The target is an HNH domain-containing protein from Bacillaceae.

Target sequence: MDLGFHPVAKPSYSRRVKKRGDRNKFSKYVRDQIKDHFEDTCQMCMGRGCHIHHVQPKGSGKGRGVFTNGLLLCNECHKKVHADDALLRYWKKVFRKKYGPLYFMDEEDIKAKQLTKELQQEEKAVREWKNHNGN

Starting minibinder sequence: QSIPEKIKIIQEMARIVKELIKIYKEKAKKGEDPKRAEKIIEILKFIFRILLIIEDILLVLKD

The predicted pose of the binder on its target:
Amino acid sequence: MDLGFHPVAKPSYSRRVKKRGDRNKFSKYVRDQIKDHFEDTCQMCMGRGCHIHHVQPKGSGKGRGVFTNGLLLCNECHKKVHADDALLRYWKKVFRKKYGPLYFMDEEDIKAKQLTKELQQEEKAVREWKNHNGN
Amino acid sequence: QSIPEKIKIIQEMARIVKELIKIYKEKAKKGEDPKRAEKIIEILKFIFRILLIIEDILLVLKD
């Protein structure tokens, strides 16, 4: 099982530059890995794969350009998936089952989620301490 | 066999087919019998895609 494979989802940059979409785009390295994984084959029709579909969408869906969010499709099947909500949901279900519920997140998303969880637990613990030690 | 055990079997079969594809890609490059090697690669890719479809279905069926 290759769940520990999180390729370089993005290169490390200076913090002075915010690159919208860099984390949402598949790098050449990640694209090559996805194509190799699927043997250049469209996962719906057996034709040549040429588009890497974000299973979780980039925009409001916050889908990142990580290996575990990329599905190789031909041009025609890519259009079909975008036009059919049932196909979108099916591929989300497959990827969620294969890679877990965070399949579309990069390292920064996962760290931020963990930090938020830790902060919420800390706030709860402080609140409970105050409740027990209220004068 | 449980669904998780079936998934493991399908994943191993897919891994083996992918290794065979690598072997025949090297044979096609060496030029000894490239037309035959290319035909075998296409058959193996077809099998590989079927195995991935089966895996996808089993994953959806797993609770």

All structures and outcomes described here are computed predictions that only experiments could confirm.

The first round tries I21V+R49E, which underperforms the starting design in silico by a wide margin. In the starting design, Ile21 on the binder's first helix rests against target Glu39. Arg49 on its second helix lies against target Thr41, Gln43 and Met46 and hydrogen-bonds to the Gln43 backbone. Glutamate cannot donate such a bond, and valine has a shorter reach than isoleucine, but the variant has no reliable predicted placement to show which change matters. The starting design remains the running best.

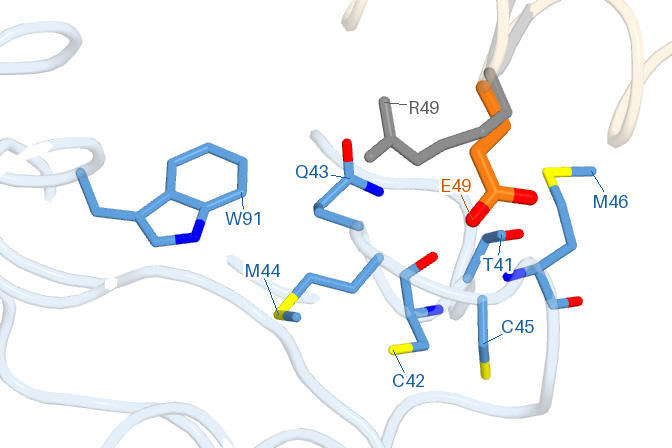
R49E is overlaid on the earlier pose near target Thr41, Gln43 and Met46, with the old side chain gray, the new one orange and target residues blue. These views use one predicted model apiece and draw its polar contacts as dashes; only those that persist from model to model count as bonds in the text.

Round two makes the single substitution D56A and far outperforms the running best in silico. Both side chains contact Val94 on a target helix, so the likely benefit is the removal of a carboxylate from a nonpolar surface, where shedding its water is costly. Binder Glu55 also settles against target Lys98, while binder Lys18 loses its hydrogen bond to the backbone of target His37. D56A is carried forward.

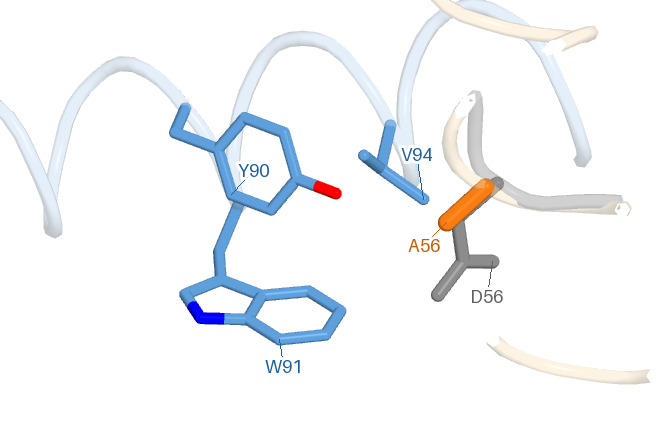
D56A is shown with target Tyr90, Trp91 and Val94.

With F48L, round three underperforms in silico. Binder Phe48 lies against target Phe38 and Glu39, whereas leucine reaches only Glu39. Binder Leu52 also parts from Phe38, and binder Lys18 trades its bonds with target Asp36 and Glu39 for hydrogen bonds to His37. A flat ring at position 48 may help seat both binder helices on this patch.

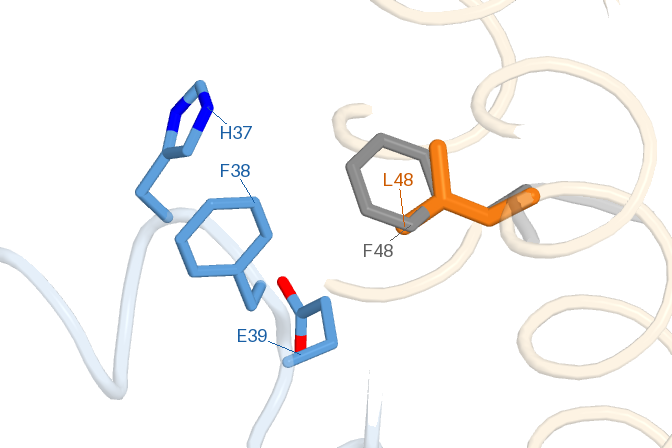
F48L appears beside target His37, Phe38 and Glu39.

Round four combines K18H+L59Q and underperforms heavily in silico. In the running best, binder Lys18 forms a salt bridge with target Glu39 and a hydrogen bond to the Asp36 backbone, while binder Leu59 leans on target Lys97 and Lys98. The variant cannot be placed with confidence. Histidine is shorter than lysine and mostly uncharged, and glutamine is more polar than leucine, so either substitution could contribute.

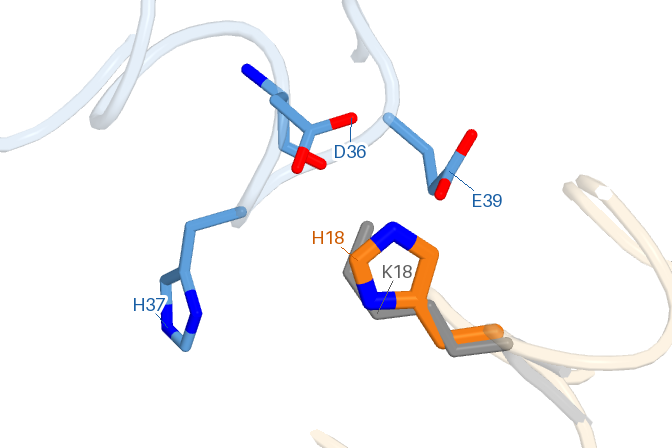
K18H is overlaid on the earlier pose beside target Asp36, His37 and Glu39.

In round five, F46K+L52N outperforms the running best in silico. Binder Lys46 keeps the contact that phenylalanine made with target Met46, plausibly through its hydrocarbon stem. Binder position 52 exchanges a nonpolar contact with target Phe38 for a hydrogen bond to Gln43, and binder Arg49 gains a bond to the backbone of target Gly47. The new polar contacts may explain the gain, though neither substitution is tested alone. Both are carried forward.

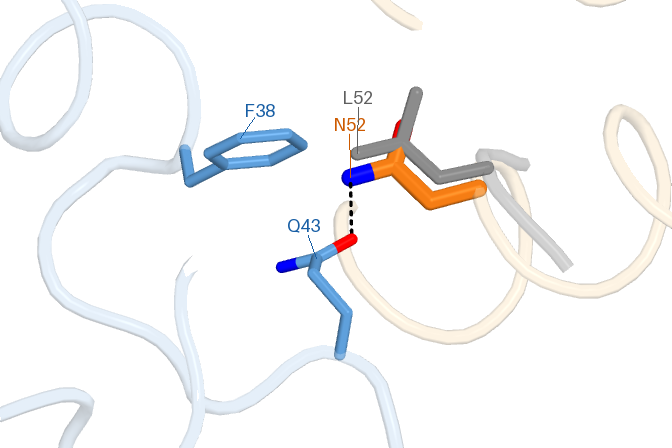
L52N is shown with target Phe38 and Gln43.

Round six brings I21K+E55L, which strongly underperforms in silico. The pair replaces binder Ile21, which rests on target Glu39, and removes the salt bridge from binder Glu55 to target Lys98. A lysine near Glu39 might look attractive, but binder Lys18 and Lys25 already pair with that carboxylate, and further positive charge could crowd them. No dependable pose emerges to test this idea.

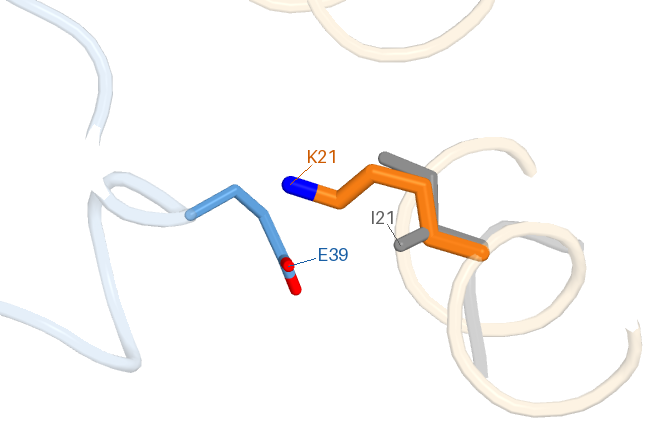
I21K is overlaid on the earlier pose next to target Glu39.

A56V+L59K, in round seven, also underperforms by a large margin in silico. Binder Ala56 touches target Trp91 and Val94, but valine keeps only Val94. Binder Lys59 hydrogen-bonds to the backbone of target Lys98 instead of lying along Lys97 and Lys98. The binder shifts, and its Phe48 leaves target Phe38 and Glu39 for His37. Either a branched side chain at 56 or a positive charge beside the target's lysines could drive the movement.

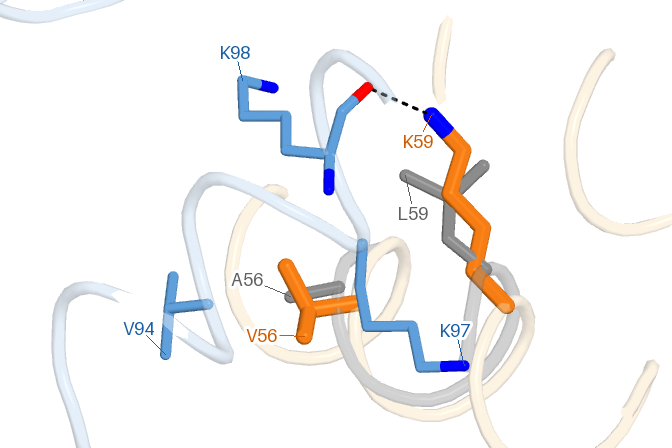
A56V+L59K is shown with target Val94, Lys97 and Lys98, with the old binder laid onto the new pose.

Round eight tries A56G+L59F and roughly matches the running best in silico. Binder Gly56 only grazes target Tyr90 and Val94, while Phe59 preserves the contacts with target Lys97 and Lys98. Binder Lys62 loses a hydrogen bond to the Lys97 backbone. Close packing at position 56 seems dispensable in this combination, and the pair is not adopted.

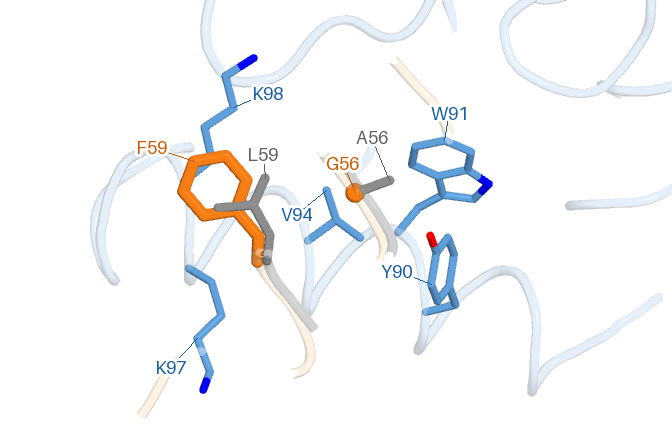
A56G+L59F appears with target Tyr90, Trp91, Val94, Lys97 and Lys98.

K6Q, the substitution in round nine, makes no appreciable difference in silico. Neither lysine nor glutamine at this site on the binder's first helix makes a lasting contact with the target, which probably explains the indifference. Lys6 stays.

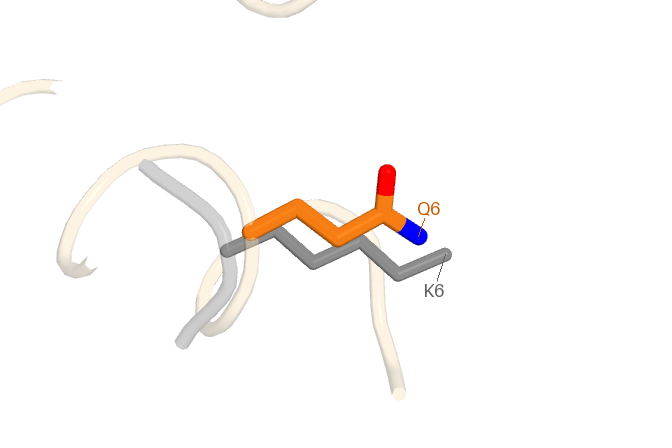
K6Q is shown with no target residue close enough to be drawn.

Round ten tests K18N alone, and the variant sharply underperforms in silico. Binder Lys18 hydrogen-bonds to the backbone of target Asp36 and His37 and forms a salt bridge with Glu39, whereas asparagine merely brushes Glu39. Farther away, binder Arg49 loses its bonds to the backbone of target Cys45 and Gly47. The site appears to need lysine's reach and positive charge, which suit both the carbonyls at the end of a target helix and the acid just beyond it.

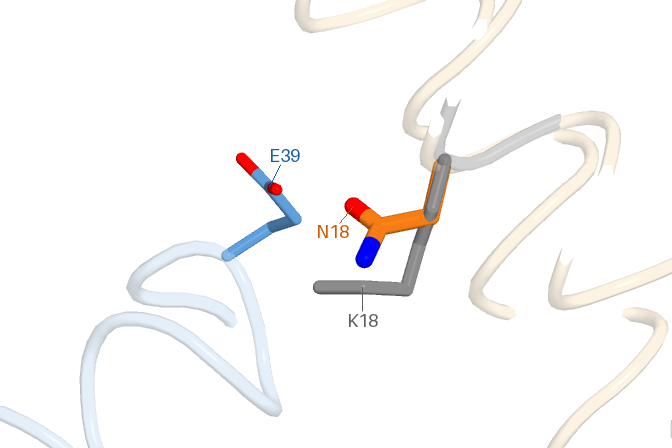
K18N is shown near target Glu39, with the old binder laid onto the new pose.

In round eleven, N52M+A56F comes out about level with the running best in silico. Binder Met52 gives up the hydrogen bond to target Gln43 and contacts Phe38 instead, while binder Arg49 rearranges toward Gln43. Binder Phe56 meets target Trp91 and Val94 as alanine does, so small size does not seem to be required there. The running best is unchanged.

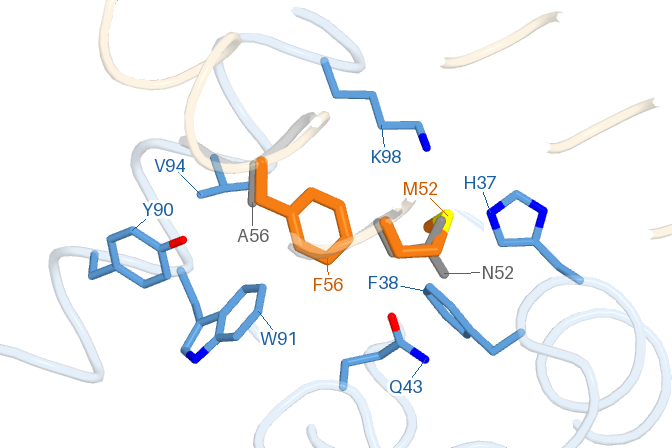
N52M+A56F is shown with target residues including Phe38, Gln43, Trp91 and Val94.

Round twelve isolates L59F, which performs on a par with the running best in silico. The ring lies against target Lys97 and Lys98 as leucine does, although binder Lys62 again loses a bond to the Lys97 backbone. The hydrocarbon stems of these target lysines apparently accept either nonpolar partner. Leu59 is retained.

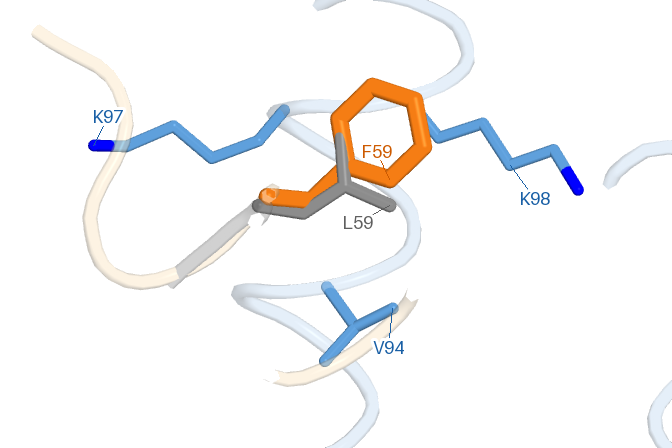
L59F appears beside target Val94, Lys97 and Lys98.

F48L+L59Q follows in round thirteen and greatly underperforms in silico. As in round three, binder Leu48 fails to reach target Phe38, and binder Lys18 loses its bonds with target Asp36 and Glu39. Binder Gln59 still touches target Lys97 and Lys98. The deficit is larger than with F48L alone, which may reflect a cost of polarity at 59, but the running best has also changed since then.

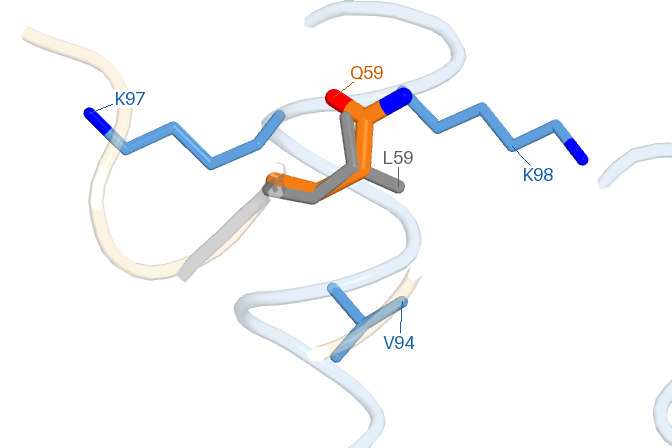
L59Q is shown with target Val94, Lys97 and Lys98.

Round fourteen introduces K25N+E55K, and in silico it underperforms severely. The running best has salt bridges from binder Lys25 to target Glu39 and from binder Glu55 to target Lys98. Asparagine removes the binder's charge from the first pair, and lysine would make the second repulsive. Lost charge complementarity is a reasonable inference, though the variant yields no trustworthy pose.

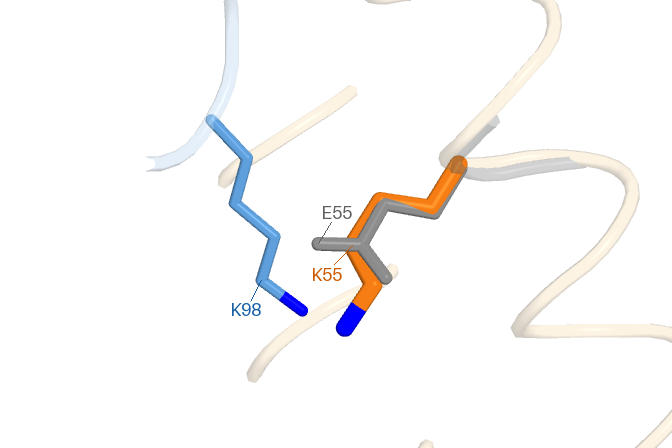
E55K is overlaid on the earlier pose near target Lys98.

The single substitution F48S, in round fifteen, underperforms the running best in silico by a wide margin. Serine loses the contact with target Phe38 and scarcely reaches Glu39, and binder Lys18 again loses its bond to the backbone of target Asp36. Together with the leucine result, this suggests that a ring at binder position 48 supports the neighboring polar contacts as well as making its own.

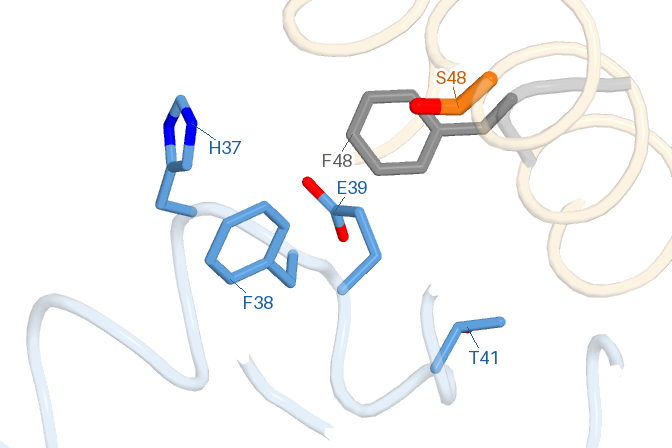
F48S is shown with target His37, Phe38, Glu39 and Thr41.

Round sixteen pairs N52D+A56D and heavily underperforms in silico. Both binder aspartates form salt bridges with target Lys98, but position 52 loses its bond to target Gln43 and position 56 its contact with Trp91. The binder moves, and its Phe48 separates from target Phe38. The new salt bridges apparently fail to repay these losses, and the result agrees with the cost of Asp56 seen in round two.

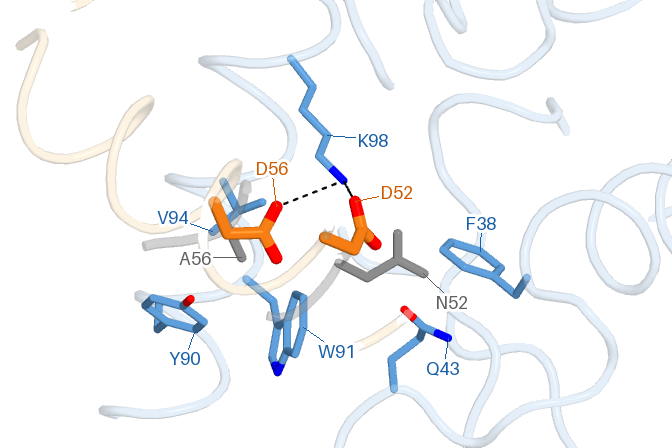
N52D+A56D appears with target residues including Phe38, Gln43, Val94 and Lys98.

In round seventeen, F48H+R49A outperforms the running best in silico. Binder His48 keeps the contacts with target Phe38 and Glu39, consistent with a preference for a flat ring. Binder Ala49 touches only target Thr41, giving up arginine's hydrogen bonds to the backbone of Cys42, Cys45, Met46 and Gly47. Meanwhile, binder Ile50 meets target Met46, binder Ile53 meets target Gln43, and binder Lys45 moves from target Thr41 to Glu39. Removing the long arginine may let the helix settle against this target loop, although the two substitutions cannot be credited separately. Both are carried forward.

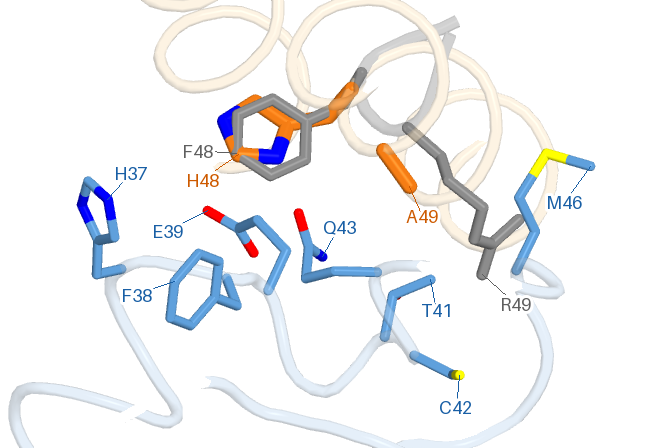
F48H+R49A is shown with target residues including Phe38, Glu39, Thr41, Gln43 and Met46.

Round eighteen applies I53F+K62Y, with essentially no change in silico. Binder Ile53 contacts target Gln43 and Met44, whereas phenylalanine finds no stable partner. Binder position 62, in a loop, bonds to target Lys97 through its backbone, which tyrosine can do equally well. Neither side chain appears decisive, and the pair is set aside.

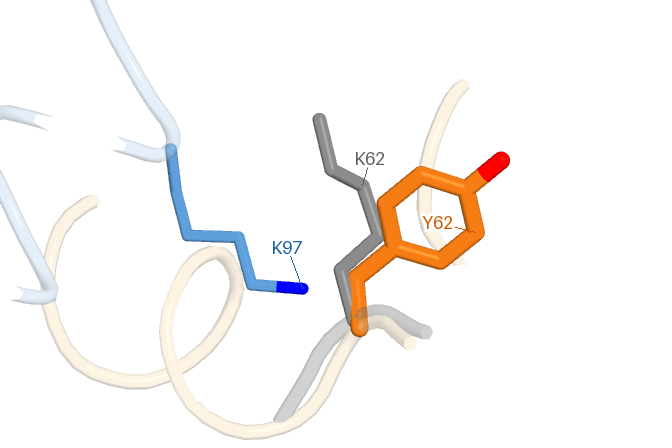
K62Y is shown beside target Lys97.

N52R+I53G, in round nineteen, roughly ties with the running best in silico. Binder Arg52 loses the hydrogen bond to target Gln43 and brings a like charge near target Lys98, while binder Gly53 makes no lasting contact. Binder Glu55 gains packing against Lys98, but the contacts do not explain why these changes cost so little. Neither substitution is kept.

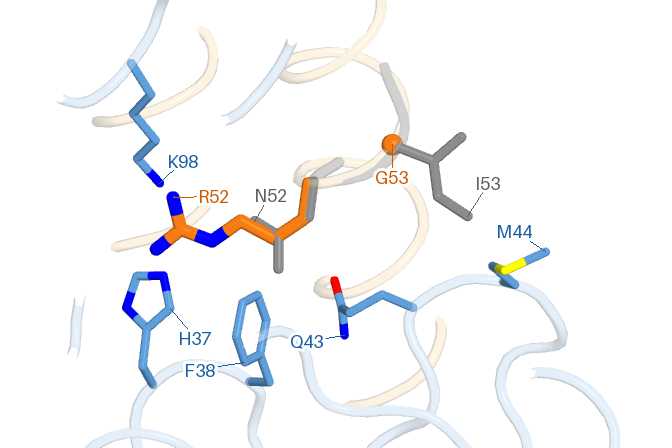
N52R+I53G appears with target His37, Phe38, Gln43, Met44 and Lys98.

The overall best is the design from round seventeen, carrying F46K+F48H+R49A+L52N+D56A. It far outperforms the starting design in silico, and its interface is predicted with confidence.

Final sequence: QSIPEKIKIIQEMARIVKELIKIYKEKAKKGEDPKRAEKIIEILKKIHAILNIIEAILLVLKD

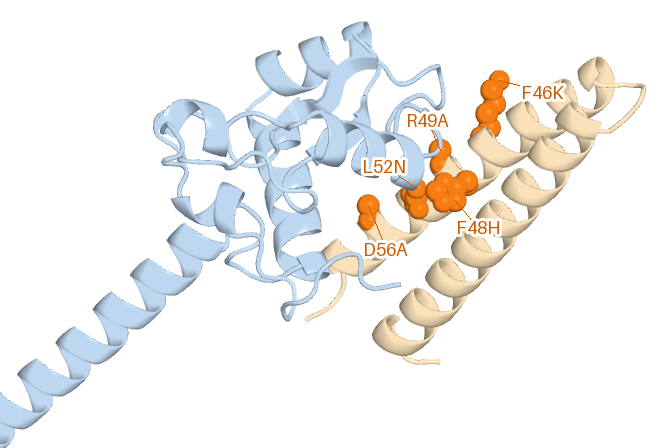
The whole final complex is shown with the target pale blue, the binder pale orange and the side chains that differ from the start as orange spheres.

Against this target, the predictions favor a binder anchored around target Phe38 and Glu39. Single substitutions give the clearest guidance. Binder position 18 favors a long, positive lysine that reaches both target Glu39 and the Asp36 backbone. Position 48 favors a flat ring, phenylalanine or histidine (the latter tested only with Ala49), over leucine or serine. Position 56, facing target Trp91 and Val94, favors alanine over aspartate. Glycine and phenylalanine are tolerated there in the pairs tried, while valine paired with Lys59 is not.

The remaining preferences rest mostly on paired substitutions and are less certain. The predictions favor keeping binder Ile21 and Lys25 beside target Glu39, binder Glu55 opposite target Lys98, and leucine or phenylalanine at binder position 59 along target Lys97 and Lys98. The target loop from Thr41 to Met46 is well served by binder Lys46, Ala49, Ile50 and Asn52, although positions 52 and 53 accept quite different side chains. The changes to avoid, for predicted binding, are shortening the lysines that flank target Glu39, removing the ring at 48, placing an acid at 56 and probably at 49, and disturbing the charge pairing and nonpolar contact at target Lys98.